Nanobody design against a Hymenobacter RelE/ParE family toxin

The target is a type II toxin-antitoxin system RelE/ParE family toxin from Hymenobacter.

Target sequence: MSETARTVNLTETFLDGLAAIQAYQGQAEAAKGRQLSSAIVDFACDVIGAFPHAYPRHHIPQHPDRDYRRAVFRRDYVLIYRVTENEVTFLLIYGARQNPPDTLPE

Starting nanobody, numbered sequentially along the chain: QVQLVESGGGLVQAGGSLRLSCAASGSLSSFFAIGWYRQAPGKERELVAAIIIRKGSTYYADSVKGRFTISRDNAKNTVYLQMNSLKPEDTAVYYCAAKPLRSNRIYWGQGTQVTVSS

Co-folded model of the target and the binder:
Amino acid sequence: MSETARTVNLTETFLDGLAAIQAYQGQAEAAKGRQLSSAIVDFACDVIGAFPHAYPRHHIPQHPDRDYRRAVFRRDYVLIYRVTENEVTFLLIYGARQNPPDTLPE
Amino acid sequence: QVQLVESGGGLVQAGGSLRLSCAASGSLSSFFAIGWYRQAPGKERELVAAIIIRKGSTYYADSVKGRFTISRDNAKNTVYLQMNSLKPEDTAVYYCAAKPLRSNRIYWGQGTQVTVSS
């Protein structure tokens, strides 16, 4: 058990999703897209990074022994992340009204 | 060892206000974040509000945004939750939780009951 804080890891898939959200929400005004993506990163890194177990377990049948979680940001965006002893890893972000993408990477 | 003591809970009519206090045994600067959770009977604990100590930034669950305000008094080593426009669904035990700057351990207070009557 580590006494140091967990490292927050943002995967390429999560960052791609975030970039798409920024571009879509910034179509009329790019600064609003950047403000939104910055707020999501702050939520992921600071709030979830501090309290990774604050959100419900997200069951993935292929990995029943792993701690995946599902958080919803401002009722609009779903963040899927995994918690281990040393890391919080953000795997996916998508719109709350959309179907999730296919099987998550490890 | 960190100790957190909540106070300020009670019975209040819908539409009323309460202020919860979370007094820490040491300086608030030793924490990365302090938050308030609540747990209603038969439900899981949920994070209601948090403050990131060094940034001063705050987070609120959507269900309380605009009605609740988290704040701090560094001189008193205390974090507050001001709860306005209270609703019966806000009825729960409210817990203070603190994450130290250099540890993954979460310290919890004993909880304080908030009951909102209709």

All structures and binding outcomes here are computed predictions, and none comes from an assay.

The first candidate introduces I to G at position 52 and K to R at position 55, which decreases predicted affinity relative to the starting design. Both CDR2 residues originally pack against target D46, with K55 forming a salt bridge to it. G52 only grazes target V47, and R55 pairs with target D42 instead. The pose shifts, and binder Y59 loses its hydrogen bond to target Y55. Giving up the grip on D46 may explain the decline. The starting design remains the baseline.

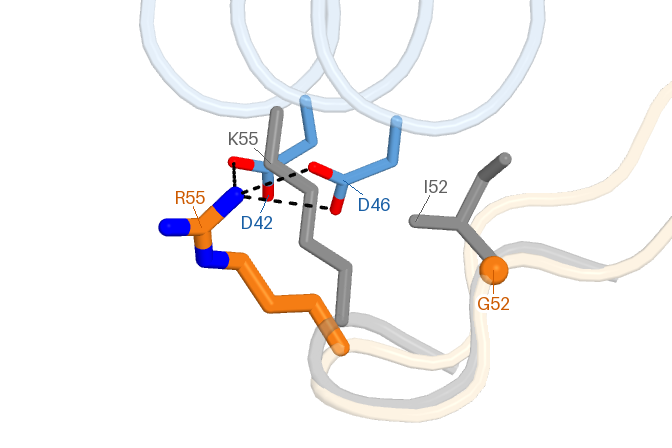
I to G at position 52 and K to R at position 55 near target D42 and D46, with the old binder laid onto the new pose, old side chains gray, new ones orange and target residues blue. These views use one predicted model apiece and draw its polar contacts as dashes; the text goes by what most predictions agree on, which may be fewer bonds.

With G to L at position 35 and N to Y at position 104, modelled target engagement falls far below the baseline. In CDR1, G35 lies just within reach of target F51, while N104 in CDR3 hydrogen bonds to the backbone of target T4 and R6. The variant has no reliable pose. Crowding near F51 and loss of the amide's bonds are both plausible causes.

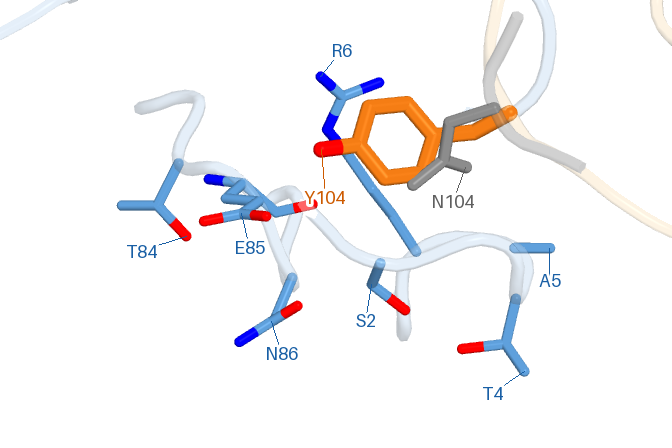
N to Y at position 104, overlaid on the earlier pose near target T4, A5, R6 and E85.

The variant with I to A at position 106 is predicted to bind much worse. I106 in CDR3 rests against target F51, as do binder A33, Y37 and L47. With alanine, no dependable complex emerges, suggesting that a methyl group is too small to complete this hydrophobic cradle.

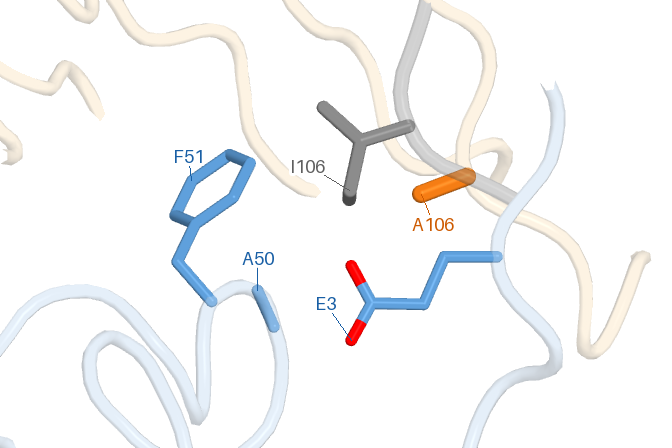
I to A at position 106, with target E3, A50 and F51.

Incorporating K to L at position 55 and N to F at position 104 is expected to reduce affinity sharply. Leucine cannot form the salt bridge to target D46, and phenylalanine has no polar group to offer the target's N-terminal backbone. The binding mode becomes uncertain, and either substitution could be responsible.

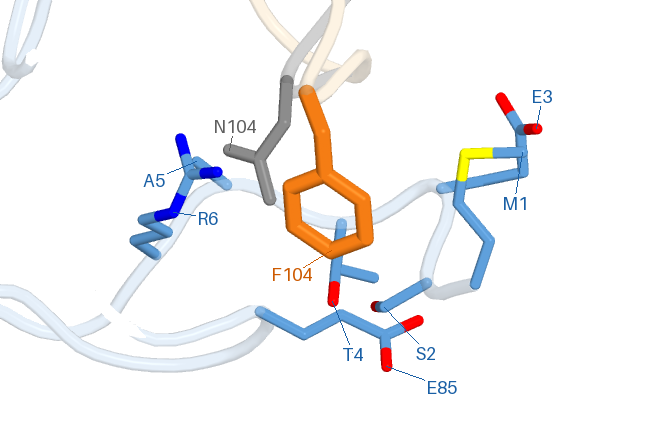
N to F at position 104, placed on the earlier pose beside target T4, A5 and R6.

Together, I to V at position 34, Y to F at position 59 and R to Y at position 102 seem to help predicted binding. V34, like the isoleucine, only brushes target F51. F59 in CDR2 keeps the ring against target F43 and V47 but gives up the hydrogen bond to target Y55, so that bond appears dispensable. Y102 lightly touches target T4 as well as E3 and A5, and binder K55 packs less against target D46 while keeping its salt bridge. These contacts do not clearly explain the gain. All three mutations enter the baseline.

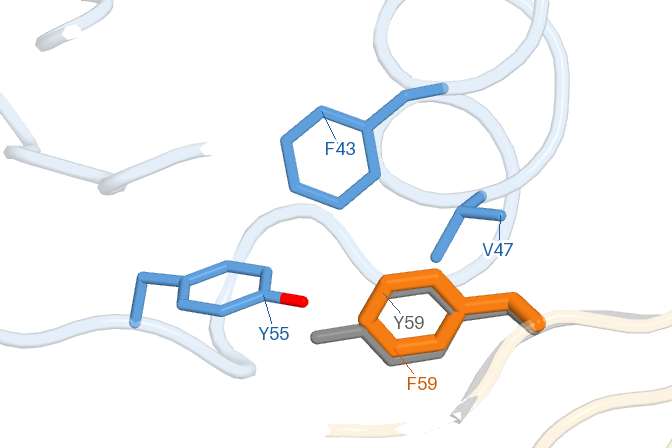
Y to F at position 59, with target F43, V47 and Y55.

Introducing A to E at position 97 greatly decreases computed affinity. A97, at the base of CDR3, sits at the edge of target F51. Glutamate yields no trustworthy pose, perhaps because it forces a larger, charged group into the nonpolar surroundings of that ring.

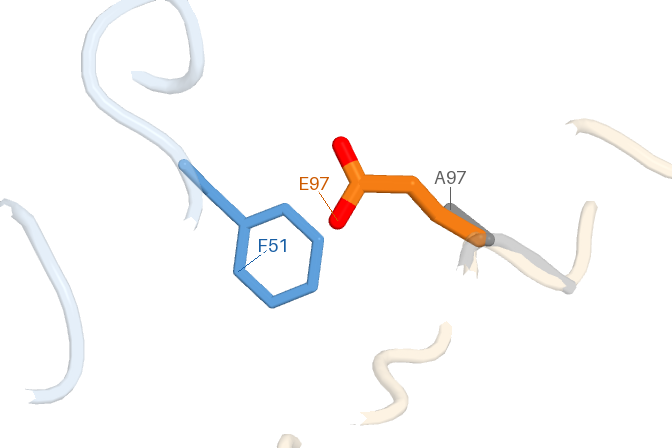
A to E at position 97, overlaid on the earlier pose near target F51.

For K to N at position 55, F to W at position 59 and S to P at position 103, predicted engagement is greatly reduced. The baseline uses these positions for the salt bridge to target D46, packing on target F43 and V47, and a hydrogen bond from S103 to target E3. The candidate removes the charge, enlarges the ring and constrains CDR3 all at once, so its unresolved pose cannot be traced to one mutation.

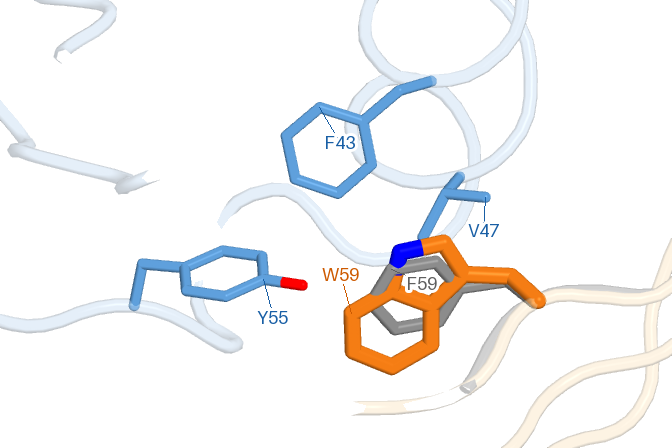
F to W at position 59, placed on the earlier pose beside target F43, V47 and Y55.

The variant with F to R at position 32 and S to Y at position 103 probably binds far worse, according to the prediction. F32 in CDR1 lies against target D46 and A50. Arginine might in principle pair with D46, but no convincing complex forms. Replacing the small serine beside target E3 with a bulky ring could equally be the cause.

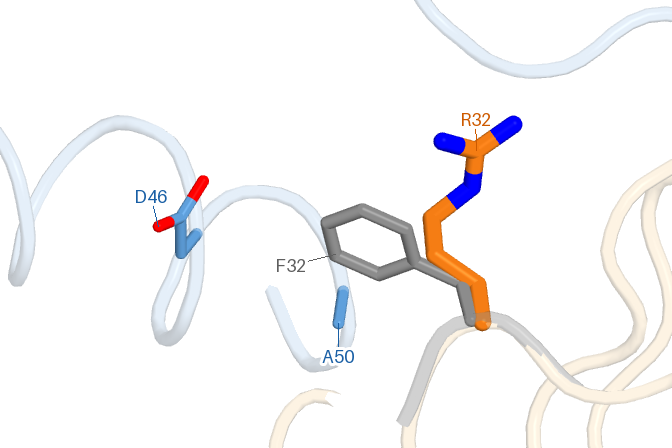
F to R at position 32, overlaid on the earlier pose near target D46 and A50.

Incorporating N to D at position 104 is predicted to cut affinity steeply. In the baseline, N104 hydrogen bonds to the backbone of target T4, R6 and E85. Aspartate is almost the same size, yet leaves the pose in doubt. It cannot donate hydrogen bonds and brings a negative charge near target E3 and E85, so the neutral amide probably matters as well as the shape.

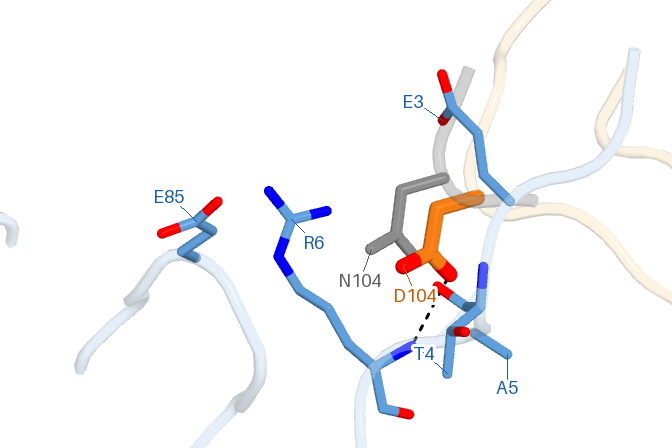
N to D at position 104, with target E3, T4, A5, R6 and E85.

Combining F to Y at position 32, K to Y at position 55 and N to Y at position 104 seems to hurt modelled binding badly. The change beside target D46 and A50 adds only a hydroxyl, but the others remove the lysine's charge and the asparagine's amide. No reliable pose results. The effect of N to D at position 104 makes the lost amide a reasonable suspect.

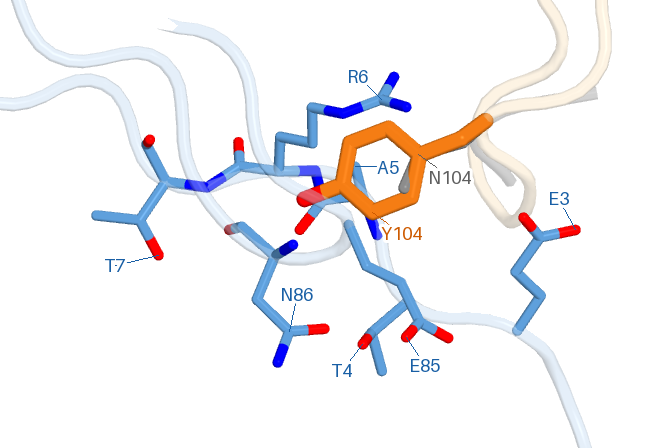
N to Y at position 104, laid onto the earlier pose near target T4, R6 and E85.

Introducing S to V at position 103 causes a large decrease in predicted affinity. The serine hydrogen bonds to target E3, whereas valine makes only glancing contact with it. Losing the hydroxyl may account for this, although a branched side chain could also strain the loop next to binder N104.

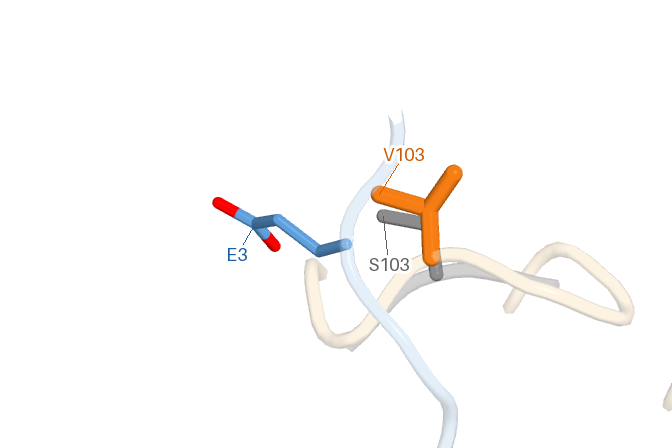
S to V at position 103, with target E3.

With K to I at position 99 and N to Q at position 104, computed engagement drops far below the baseline. K99 in CDR3 packs against target A50 and F51, presumably through its long aliphatic stem. Isoleucine is shorter and branched, while glutamine moves the amide farther out and may misalign it with the target backbone. Without a dependable pose, these effects cannot be separated.

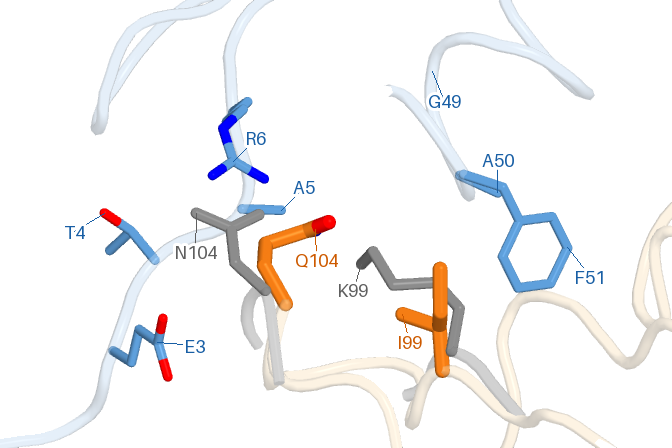
K to I at position 99 and N to Q at position 104, overlaid on the earlier pose near target A5, R6, A50 and F51.

A variant carrying F to L at position 32, G to L at position 35 and K to Q at position 55 is predicted to bind much more weakly. It replaces the ring against target D46 and A50, adds bulk beside target F51 and removes the charge that pairs with D46. Its placement on the target is uncertain, and the contribution of each mutation is unknown.

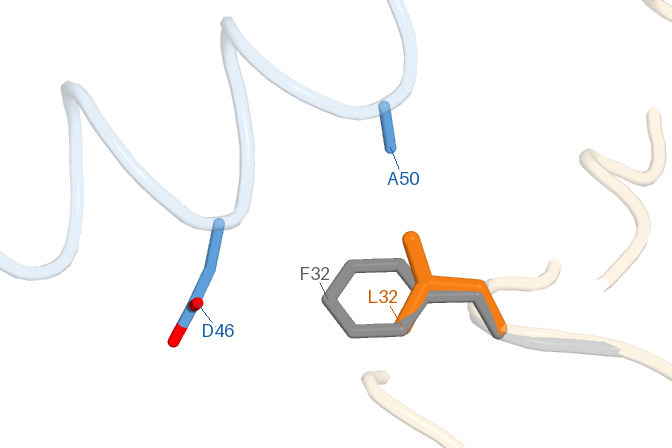
F to L at position 32, placed on the earlier pose beside target D46 and A50.

Incorporating A to F at position 50 and S to G at position 103 is expected to lower affinity substantially. Binder A50 in CDR2 only skims target F51, and there may be no room for a ring there. Glycine loses the hydrogen bond to target E3 and could loosen CDR3. Either might explain why no settled pose appears.

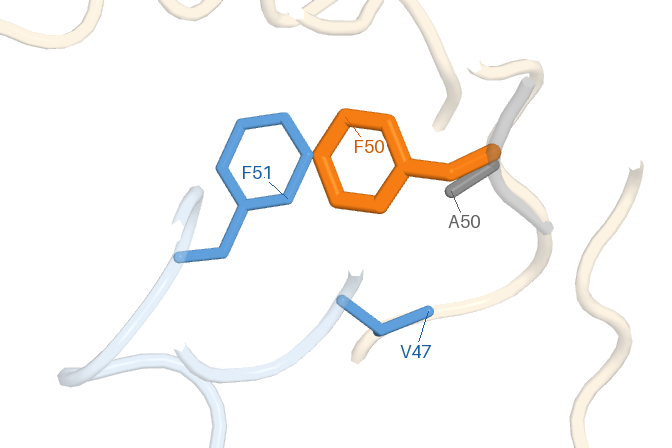
A to F at position 50, overlaid on the earlier pose near target V47 and F51.

On its own, F to G at position 59 seems to damage predicted binding severely. It strips away the side chain covering target F43 and V47, and no credible complex remains. Since both tyrosine and phenylalanine support the interface, hydrophobic coverage of this helical patch is probably what the position supplies.

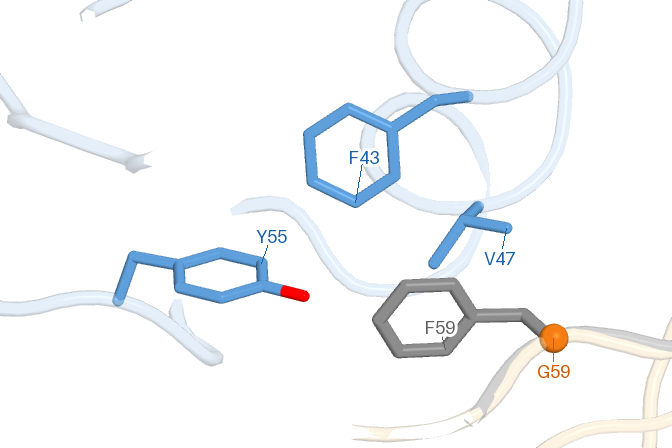
F to G at position 59, placed on the earlier pose beside target F43, V47 and Y55.

Introducing F to N at position 32, G to F at position 35 and S to A at position 103 greatly decreases modelled affinity. The candidate shrinks the side chain against target D46 and A50, puts a ring close to target F51 and removes the hydroxyl that bonds to target E3. The pose is unreliable, and with the other changes present, little can be concluded about a polar residue at position 32.

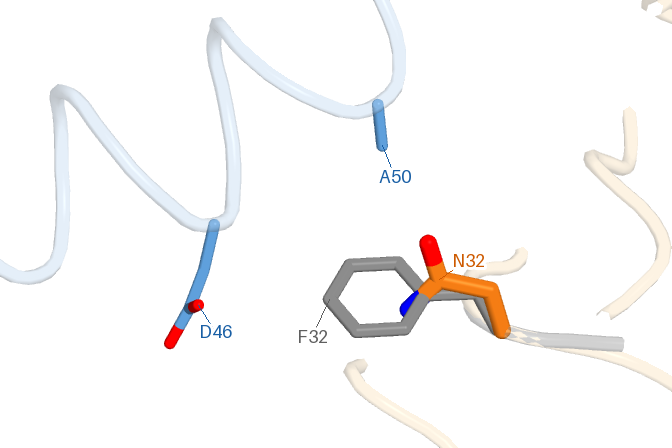
F to N at position 32, overlaid on the earlier pose near target D46 and A50.

For F to Q at position 32, predicted engagement improves on the baseline. Glutamine keeps the packing against target A50 and releases that against target D46. A flexible polar side chain may suit the edge of an acidic patch better than a phenyl ring, though no new bond accounts for the gain. This suggests that losing the ring was not, by itself, the problem in earlier combinations. Q32 joins the baseline.

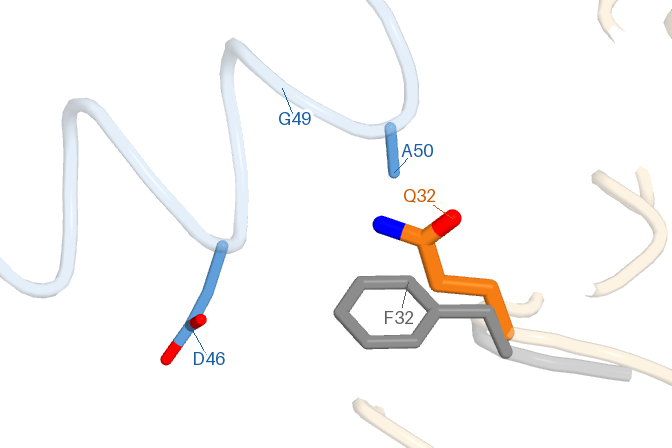
F to Q at position 32, with target D46, G49 and A50.

The variant with K to F at position 99 is expected to bind far worse. Although the lysine packs on nonpolar target A50 and F51, phenylalanine gives no dependable pose. As with isoleucine, the replacement may lack the slender, flexible shape this space needs, or the positive charge may be useful near an acidic surface.

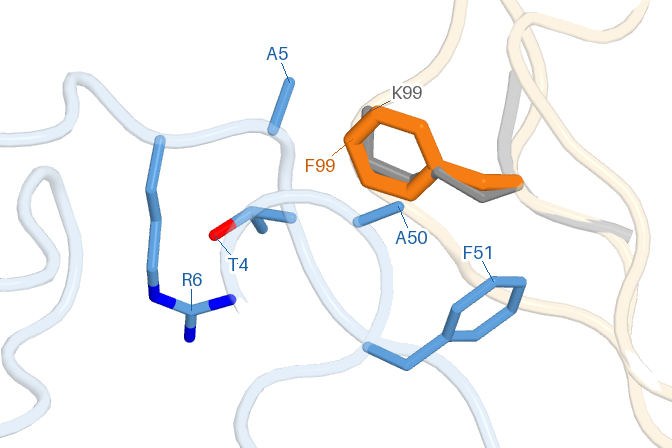
K to F at position 99, laid onto the earlier pose near target A5, A50 and F51.

Incorporating R to E at position 54 and P to A at position 100 is predicted to boost affinity. Neither binder position contacts the target consistently, before or after. However, binder Y102 gains a hydrogen bond from its backbone to that of target A5. Removing proline may let CDR3 settle against the target's N-terminal segment, but the charge reversal in CDR2 could also contribute. Both mutations are carried forward.

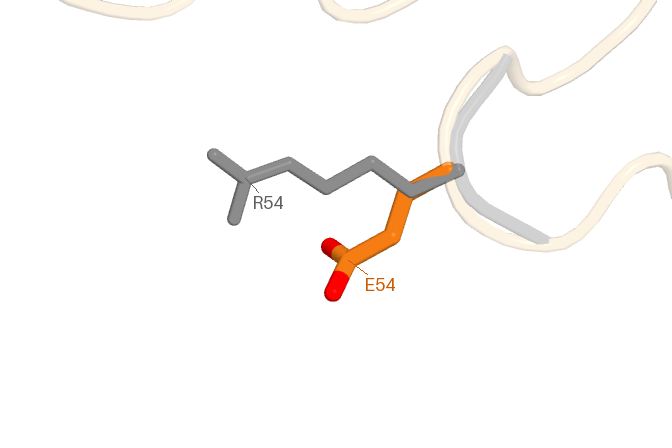
R to E at position 54, with no target residue close enough to be drawn.

That candidate is the best overall, with a confidently modelled interface and far better predicted binding than the start. It carries Q32, V34, E54, F59, A100 and Y102.

Final sequence: QVQLVESGGGLVQAGGSLRLSCAASGSLSSFQAVGWYRQAPGKERELVAAIIIEKGSTFYADSVKGRFTISRDNAKNTVYLQMNSLKPEDTAVYYCAAKALYSNRIYWGQGTQVTVSS

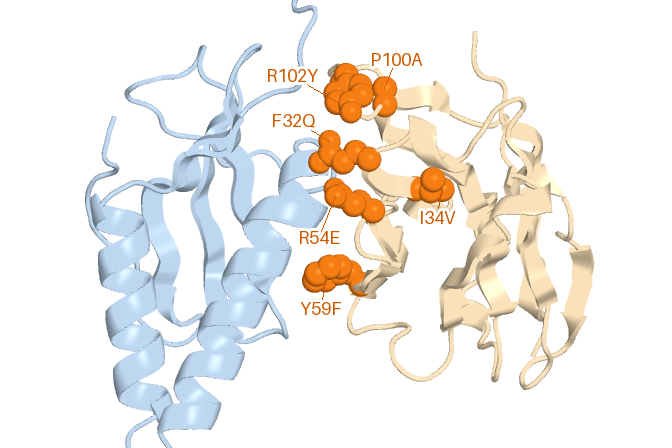
The final complex, with the target pale blue, the binder pale orange and side chains that differ from the start as orange spheres.

The predictions favor a snug, largely nonpolar seat for target F51, formed by binder A33, Y37, K99 and I106, with L47 alongside on target A54. They favor keeping the full isoleucine at 106, a long, flexible lysine at 99 and a small, uncharged residue at 97. Added bulk at binder positions 35 and 50 also looks unfavorable, though it appears only in combinations.

On the target's helical face, F43 and V47 call for an aromatic ring at binder position 59. Target D46 is served by binder I52 and the positive charge of K55, although neither is tested alone, and glutamine is preferred to phenylalanine at 32. Framework D62 adds contacts with target R74 and R75.

Along the target's N-terminal segment, the predictions favor backbone hydrogen bonding, with binder Y102 meeting target A5 and binder N104 meeting target R6 and nearby E85. Serine is preferred at 103, even though its bond to target E3 is not a steady feature of the final model. Every candidate that replaces S103 or N104 is predicted to bind much worse, so these positions appear best kept small, neutral and polar.